Fitting a nanobody to a bacterial transcriptional regulator

This site on a bacterial transcriptional regulator posed a problem of mixed chemistry. Its helices and strands put hydrophobic side chains beside glutamates and backbone polar groups, so a binder had to cover greasy surface without stranding polar atoms away from water.

Target sequence: MKARIGIASEELVRKYILDISGGKIKHVEGMPNIWFTSLTELSQVLTNDNIKLLNMLSHERSNSVVKLAEITDRSVEELSISIEKLTSKGFVRIEICGNEERLTAIYTSFEFLVGKELETIL

Starting nanobody: QVQLVESGGGMVQPGGSLRLSCAASGFLLRYYGMSWVRRAPGKGPEWVSTIDALTGTTNYADSVKGRFTISRDNAKNTLYLQMNSLKPEDTALYYCAAFQGYNPEPHWGQGTQVTVSS

Computed backbone of the complex, before any changes:
Amino acid sequence: MKARIGIASEELVRKYILDISGGKIKHVEGMPNIWFTSLTELSQVLTNDNIKLLNMLSHERSNSVVKLAEITDRSVEELSISIEKLTSKGFVRIEICGNEERLTAIYTSFEFLVGKELETIL
Amino acid sequence: QVQLVESGGGMVQPGGSLRLSCAASGFLLRYYGMSWVRRAPGKGPEWVSTIDALTGTTNYADSVKGRFTISRDNAKNTLYLQMNSLKPEDTALYYCAAFQGYNPEPHWGQGTQVTVSS
Repeated sequence: MKARIGIASEELVRKYILDISGGKIKHVEGMPNIWFTSLTELSQVLTNDNIKLLNMLSHERSNSVVKLAEITDRSVEELSISIEKLTSKGFVRIEICGNEERLTAIYTSFEFLVGKELETIL
Repeated sequence: QVQLVESGGGMVQPGGSLRLSCAASGFLLRYYGMSWVRRAPGKGPEWVSTIDALTGTTNYADSVKGRFTISRDNAKNTLYLQMNSLKPEDTALYYCAAFQGYNPEPHWGQGTQVTVSS
């Protein structure tokens, strides 16, 4: 599962999403499916530690932050913040199974689209 | 199963108020950016407001800024839109939407109709 990551302003991305939803345009294969507003935002979410976390989730299918904290020797508080960031951007899905939360990595490899070609399409 | 159900729409006079609700099931609202989007008759979708998943920061379209307030209640897993000083131009079908990232296929509700007329 490979994420195609683009950088563009929130306003441009919002217009793009609504144009697809409204039937004005179709999603083009190869266009980004995850968006950041800056390289700074990207770097705060896709840290080396968070990429390791995604890779671990793809193999273990861990179902709790507590178990991840034990495996990684990281605090529950720190991991919860990392998981929330990854989930909000679409790298992790949280599902409710009975009374427990199950974590799933959606993407474990990444392709970054930057520069003039992307700006022209948006 | 993932579901969003909007309610609270209706007919109201100009200058009136309405509060829309969006009940979520199958997922937790607090992990997602949540938006209100509207469709006026004969027009495409128009973004109204967003509340950020991580920061809770709210943003509004210029056409509704100062009149509408987005909020959420994570304990009730419900998103709200308080609409004050309503105008005929606000007449539309209102949807809530859950984004996971800026995925081009967000989760949508069925919508609730708001009609502002004298």

Every structure and binding outcome here came from prediction, and none was measured. Numbering is sequential along each chain and follows no antibody scheme. A script chose each round's edits and applied them to the parent, the best design so far.

At the start, the binder's CDR1 and CDR2 lay against the target helix bearing Glu84 and Ser88, while CDR3 reached target Ile17 and Trp35. The framework covered the target stretch from Arg14 to Gly22.

1. As a result of Y32F, L54N, G101E and P104D, predicted affinity fell sharply. No reliable complex emerged. In the parent, CDR2 Leu54 rested against target Glu84, Lys85 and Ser88, and CDR3 Gly101 shared a backbone hydrogen bond with that serine. Making the leucine polar or crowding the glycine's position could have done the damage, but the four edits could not be separated.

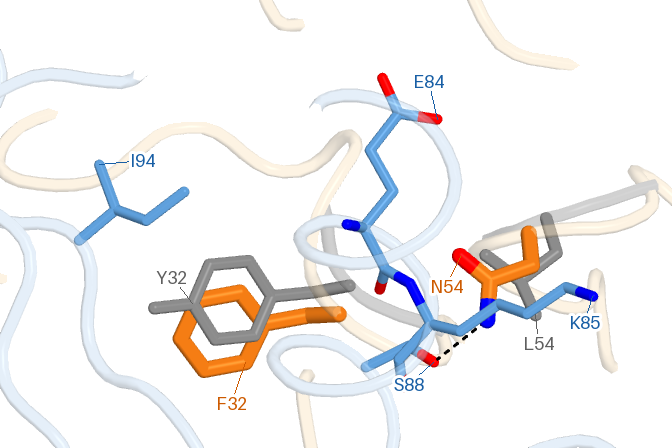
L54N and Y32F near target Glu84, Lys85, Ser88 and Ile94, with old side chains gray, new ones orange and target residues blue. Only one of the repeated predictions is pictured each time, with dashes for its possible hydrogen bonds; the discussion ignores those that don't recur across predictions.

2. Y31F with A53H was flagged in prediction as probably far looser than the parent. CDR1 Tyr31 had lain against target Glu84, Thr87 and Ile94 and hydrogen-bonded to target Glu101. Phenylalanine lacks the hydroxyl for that bond, and histidine added bulk where CDR2 Ala53 had grazed target Ser88. Without a dependable pose, either explanation remained conjecture.

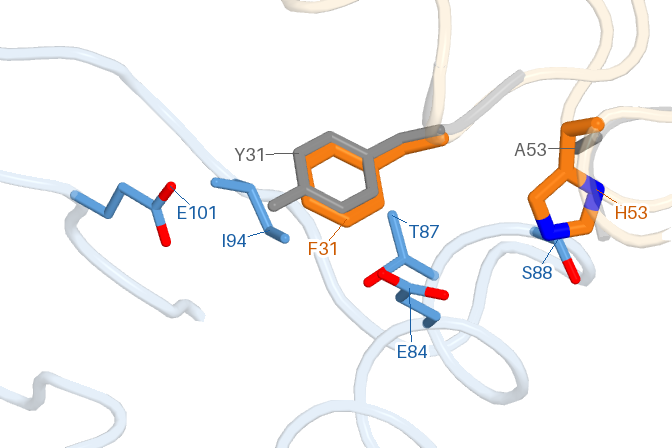
Y31F and A53H with target Glu84, Thr87, Ser88, Ile94 and Glu101.

3. The R30T, Y102R variant's computed affinity seemed much lower than the parent's. It could not be placed with confidence. The edits removed the binder's Arg30, which had formed a salt bridge with target Glu84, and its Tyr102 ring, which had leaned on target Trp35. Losing a charge pair and an aromatic contact together may have unsettled both CDR1 and CDR3.

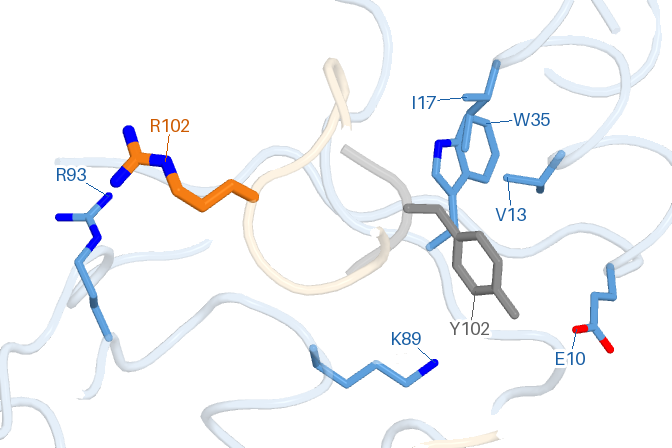
Y102R, laid onto the parent's pose, among target Glu10, Val13, Ile17, Trp35, Lys89 and Arg93.

4. Where L28E, Y31R, A53S and G101Y were made, modelled affinity dropped steeply. Again there was no trustworthy pose. CDR1 Leu28 had sat at the edge of target Ile96 and Glu101, so a glutamate there might have met repulsion. A tyrosine in place of the binder's Gly101 might also have obstructed the close backbone approach to target Ser88.

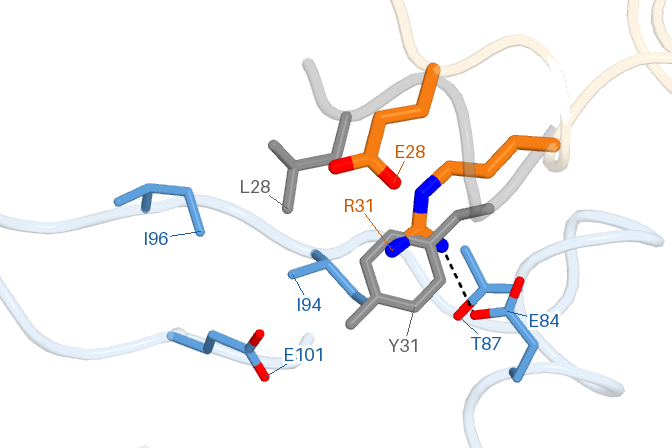
Y31R and L28E with target Glu84, Thr87, Ile94, Ile96 and Glu101.

5. Binding with L28R and N103S was predicted to hold about level. The new Arg28 lay against target Ile96, which leucine had only brushed, while CDR3 Ser103 stayed as marginal to target Asn33 as asparagine had been. Framework Trp108 lost its contact with target Ser21. Gain and loss may have cancelled, and the parent was retained.

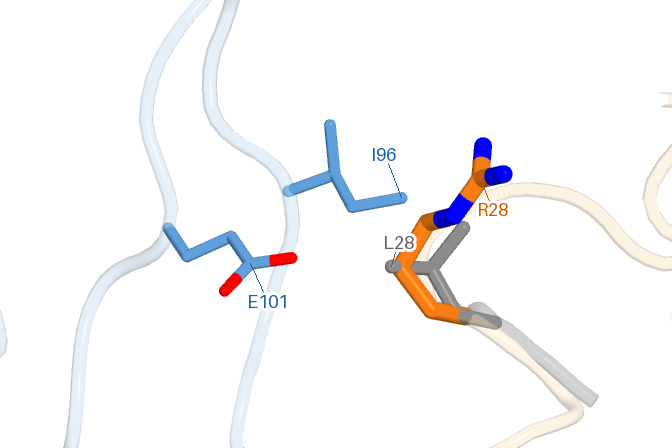
L28R beside target Ile96 and Glu101.

6. The edit set A53N and Q100L roughly matched the parent in predicted binding. The binder's Asn53 gained a hydrogen bond to target Ser88, and its residue 100 traded glancing contacts with target Ser88 and Lys89 for equally faint ones with Thr87 and Gly90. A new hydrogen bond often only repays the cost of displacing water, which may have applied here. Neither edit was kept.

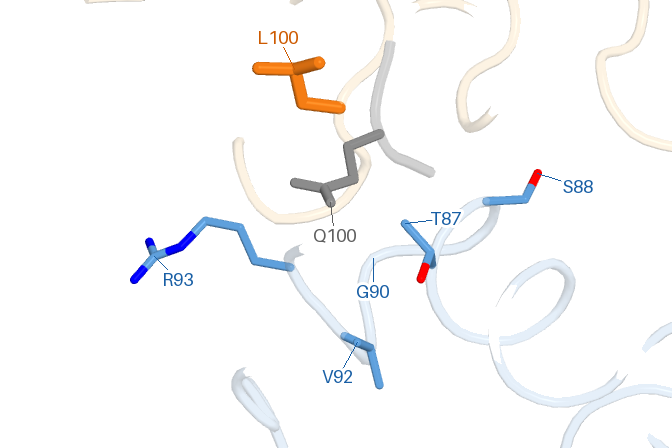
Q100L with target Thr87, Ser88, Gly90, Val92 and Arg93.

7. As a result of L54A and Y102L, expected affinity decreased. The binder's Ala54 no longer reached the target's Glu84, Lys85 and Ser88. Its Leu102 still met target Trp35 and added Val13, and its Gln100 gained a hydrogen bond to the backbone of target Thr87. The lost CDR2 packing looked the likelier cost, since leucine can cover the aliphatic stems of charged residues.

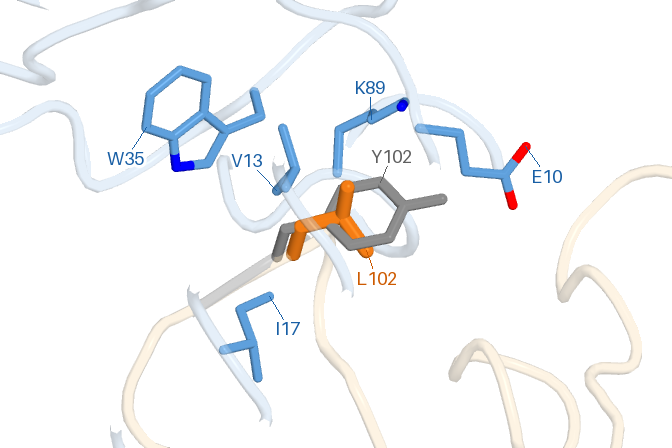
Y102L among target Glu10, Val13, Ile17, Trp35 and Lys89.

8. Prediction flagged R30E, Y31R, G101S and N103G as probably looser than the parent. The pose shifted, with the binder's Arg31 pairing with target Glu101 and its Tyr102 meeting target Arg93. However, the charge reversal at binder position 30 forfeited the bridge to target Glu84, and Ser101 lacked glycine's backbone bond to target Ser88. The new contacts apparently did not make up for the old.

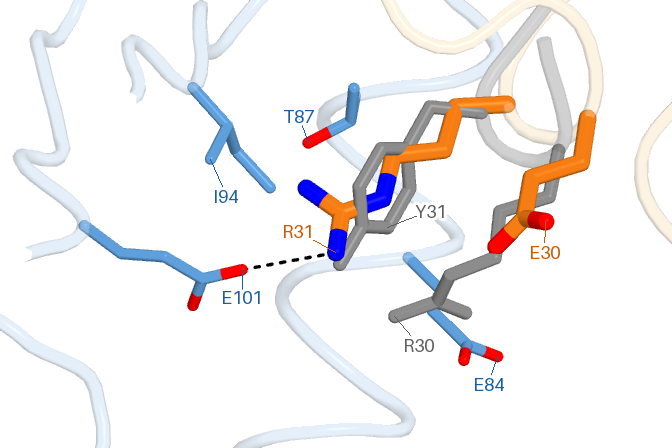
Y31R and R30E with target Glu84, Thr87, Ile94 and Glu101.

9. The L28R, Y31L variant's modelled affinity appeared higher than the parent's, and it became the new parent. In CDR1, Arg28 formed a salt bridge with target Glu101, while Leu31 kept the packing against target Glu84 and Thr87. L28R had brought no net gain in round 5, when Tyr31 was still present, so removing the tyrosine plausibly freed target Glu101 for the arginine. The gain came although binder Asp52 drew near the like-charged target Glu10 and binder Trp108 left target Ser21.

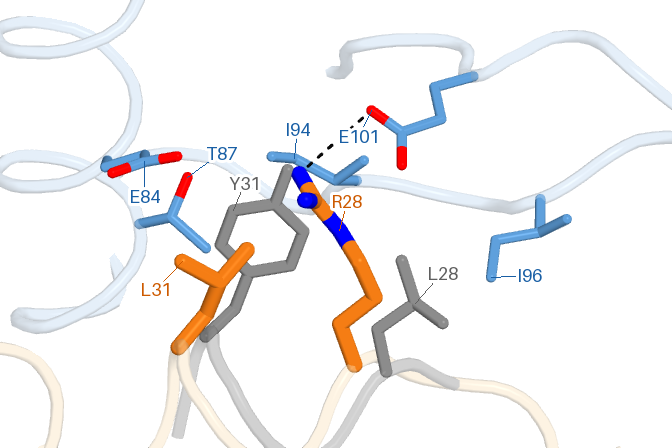
Y31L and L28R with target Glu84, Thr87, Ile94, Ile96 and Glu101.

10. Where L31V, D52G, G101R and N103M were made, predicted affinity plunged. No convincing complex was found. Removing the binder's Asp52 should have eased repulsion from target Glu10, but valine shortened the reach of CDR1, and arginine brought bulk and charge where Gly101 had skimmed target Asn33, Ile34, Trp35 and Lys89. Either could have outweighed any relief.

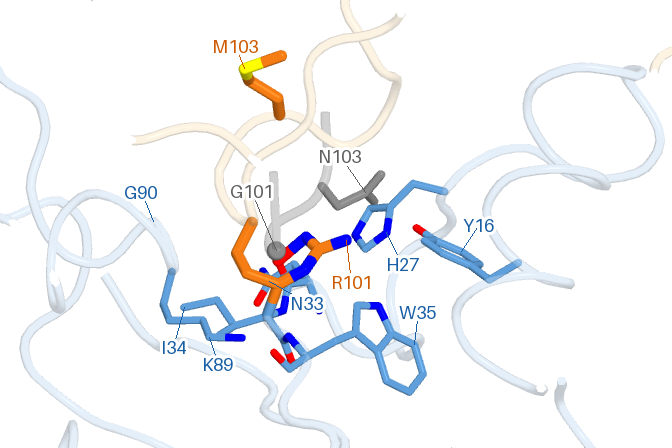
G101R and N103M with target Tyr16, His27, Asn33, Ile34, Trp35, Lys89 and Gly90.

11. Binding with F99D and Y102M was computed to worsen. In CDR3, Met102 settled against target Val13, Ile17 and Trp35, whereas this parent's tyrosine had only grazed target Asn33. Asp99, however, gave up phenylalanine's contact with target Ile17. A carboxylate near that hydrophobic surface may have been costly, although the methionine could not be cleared of blame.

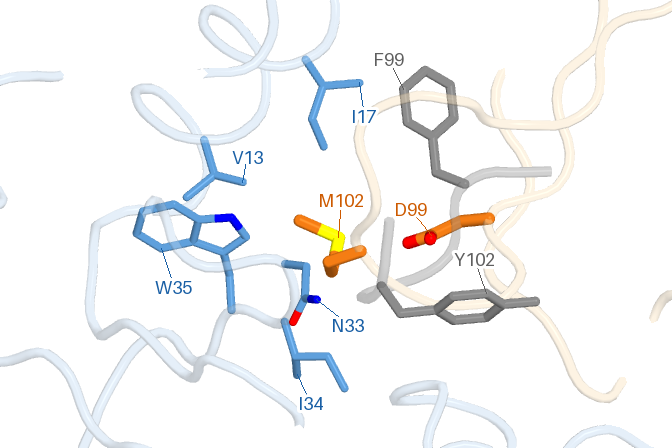
Y102M and F99D, with the old binder laid onto the new pose, near target Val13, Ile17, Asn33, Ile34 and Trp35.

12. The set L29I, D52E, T55D and P104V outperformed the parent in predicted binding, and all four edits were carried forward. CDR3 Val104 nestled against target Ile20 and His27, where proline had made no lasting contact. The binder's Ile29 and Asp55 had no steady target partner, and its Glu52 remained close to target Glu10. The added nonpolar contact was the most visible explanation, though it was not tested alone.

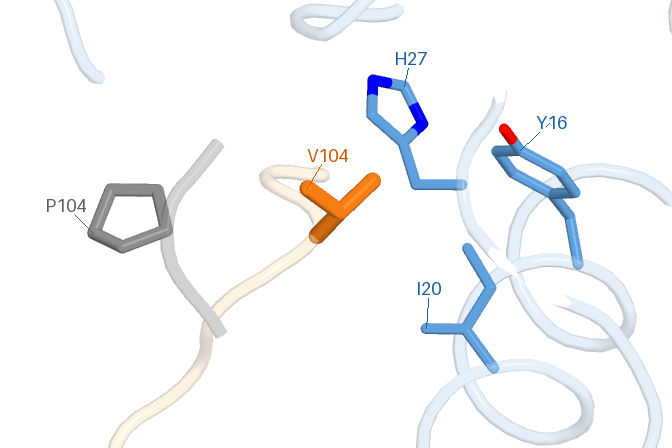
P104V, with the old binder laid onto the new pose, near target Tyr16, Ile20 and His27.

13. As a result of F99H and N103S, modelled affinity increased, and this variant became the parent. The edited residues' own contacts did not explain it, as His99 lost the packing on target Ile17 and Ser103 remained peripheral. Elsewhere, binder Tyr102 gained a backbone hydrogen bond with target Trp35, binder Val104 moved from target His27 to Asn33, and binder Ala53 closed on target Ser88. The pair may have let CDR3 settle differently along the target backbone.

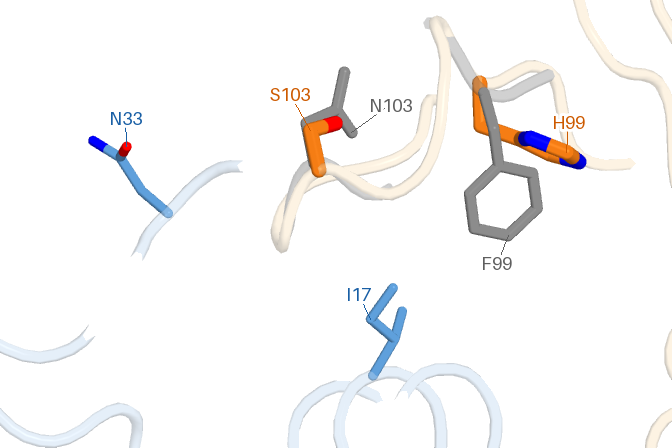
N103S and F99H beside target Ile17 and Asn33.

14. L31Y with S103E was flagged by the computation as probably much looser than the parent. The restored Tyr31 touched target Glu84, Thr87 and Ile94 but did not recover its hydrogen bond to target Glu101. Meanwhile, binder Leu54 lost target Lys85, and the backbone bond between binder Tyr102 and target Trp35 disappeared. Either the larger ring or the new CDR3 charge could have disturbed the fit.

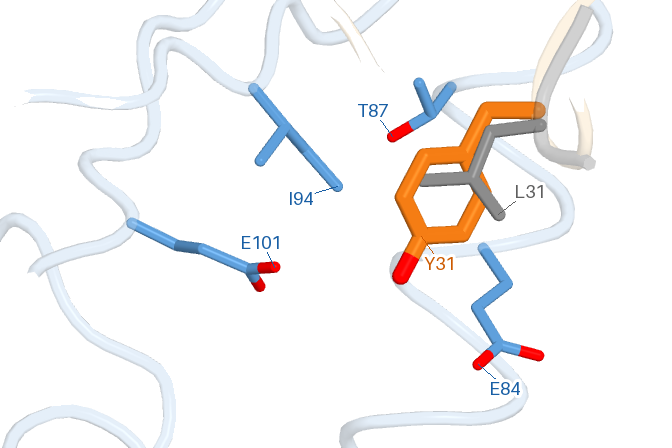
L31Y with target Glu84, Thr87, Ile94 and Glu101.

15. The R30K, Q100L variant's predicted affinity seemed lower than the parent's. Lys30 scarcely reached target Glu84, despite keeping the positive charge. In this parent, Gln100 hydrogen-bonded to the backbone of target Thr87 and Val92, which a leucine side chain cannot do. Those bonds were absent from the round 6 parent, perhaps explaining why Q100L was tolerated then. Hydrogen bonds from binder Gly101 to target Ser88 and from binder Tyr102 to target Glu10 also went, and new packing by the binder's Tyr32 and Tyr102 did not appear to compensate.

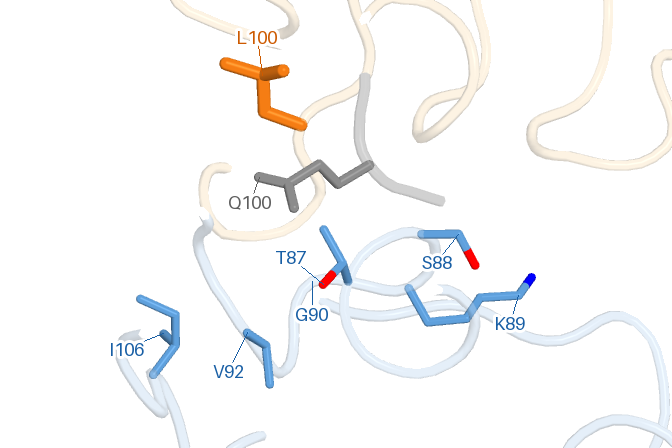
Q100L with target Thr87, Ser88, Lys89, Gly90, Val92 and Ile106.

16. Where L31D and L54N were made, expected affinity fell a long way. Both binder leucines had sat snugly on the target helix around Glu84, and their polar replacements only brushed it. Aspartate and asparagine are costly to strip of water, and the aspartate also brought negative charge toward an acidic patch. Renewed contact between binder Val104 and target His27 was evidently too little to offset this.

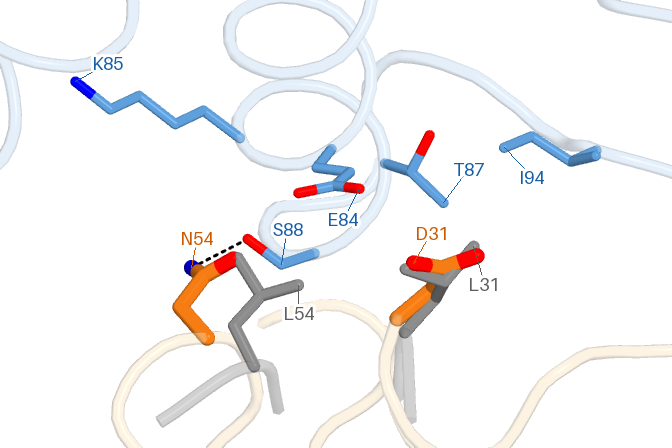
L31D and L54N with target Glu84, Lys85, Thr87, Ser88 and Ile94.

17. Binding with L31H and S103A was predicted to worsen greatly. The binder's His31 lay against target Thr87 and Ile94 but no longer Glu84. As in round 14, binder Tyr102 lost its backbone bond to target Trp35, though here packing was gained on target Ile96 and His27. Both rounds changed binder positions 31 and 103 together, so the loss of Leu31, Ser103 or both could have been responsible.

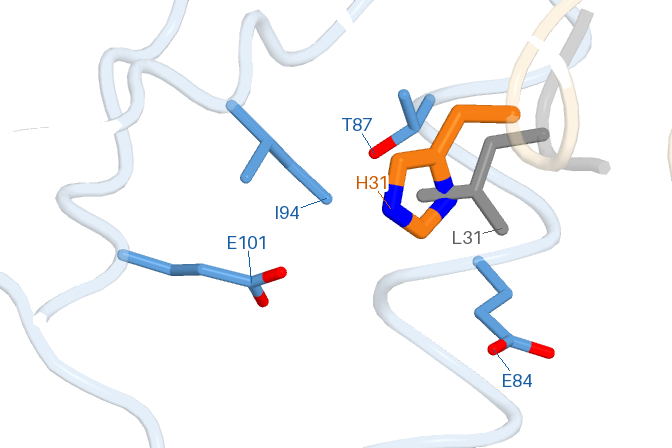
L31H with target Glu84, Thr87, Ile94 and Glu101.

18. The pair Y102L and V104I about matched the parent in computed binding and was not adopted. Leu102 lost tyrosine's hydrogen bond to target Glu10 and its contact with target Val13, while Ile104 added packing on target Tyr16 and His27. Both binder residues kept their backbone hydrogen bonds, to target Trp35 and Asn33 respectively. That suggested the main-chain pairing mattered more than the exact hydrophobic side chains.

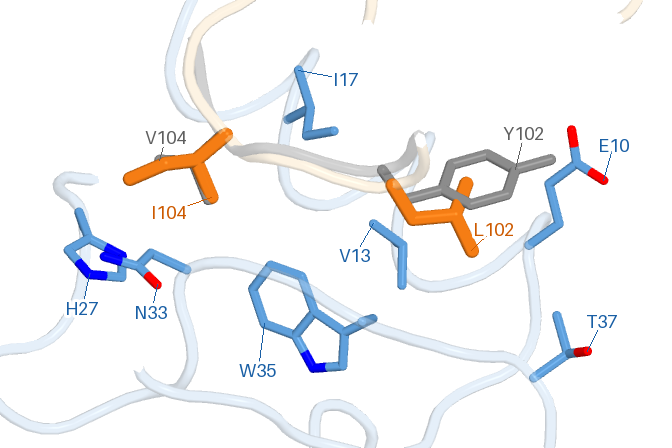
Y102L and V104I with target Glu10, Val13, Ile17, His27, Asn33, Trp35 and Thr37.

The best design overall came from round 13 and carried L28R, L29I, Y31L, D52E, T55D, F99H, N103S and P104V. It was predicted to bind far better than the starting nanobody, with a confidently modelled interface.

Final sequence: QVQLVESGGGMVQPGGSLRLSCAASGFRIRLYGMSWVRRAPGKGPEWVSTIEALDGTTNYADSVKGRFTISRDNAKNTLYLQMNSLKPEDTALYYCAAHQGYSVEPHWGQGTQVTVSS

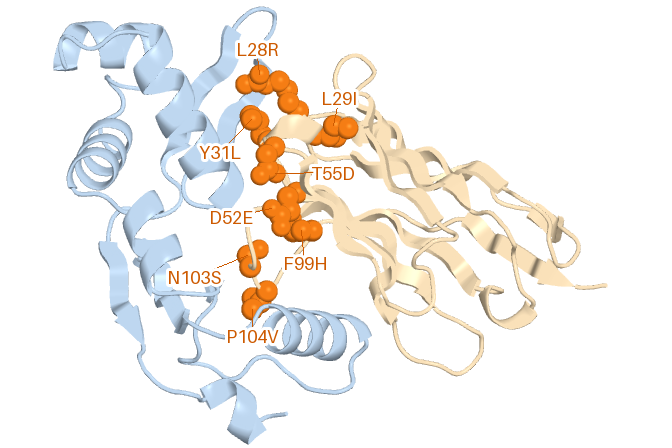
The whole final complex, with the target pale blue, the binder pale orange and side chains that differ from the start as orange spheres.

On the target's acidic side, the predictions favored arginines at binder positions 28 and 30, paired with target Glu101 and Glu84. They also favored leucines at binder positions 31 and 54, covering the target helix from Glu84 to Ser88. Every variant that replaced either leucine or Arg30 fared worse, even with lysine for the arginine, although other edits were always present.

In CDR3, the predictions favored hydrogen bonds to the target's backbone. That meant glutamine at 100, glycine at 101, and aromatic or aliphatic residues at 102 and 104 whose main chain paired with target Trp35 and Asn33, accompanied by the binder's His99 and Ser103. The binder's Val37, Pro45, Trp47, Pro106 and Trp108 supplied nonpolar cover from target Arg14 to Gly22 but were never varied. The changes to avoid, as far as grouped edits could show, were any side chain at binder position 101, polar or shortened replacements for the two leucines, and acidic residues at binder positions 28, 30, 31 and 99.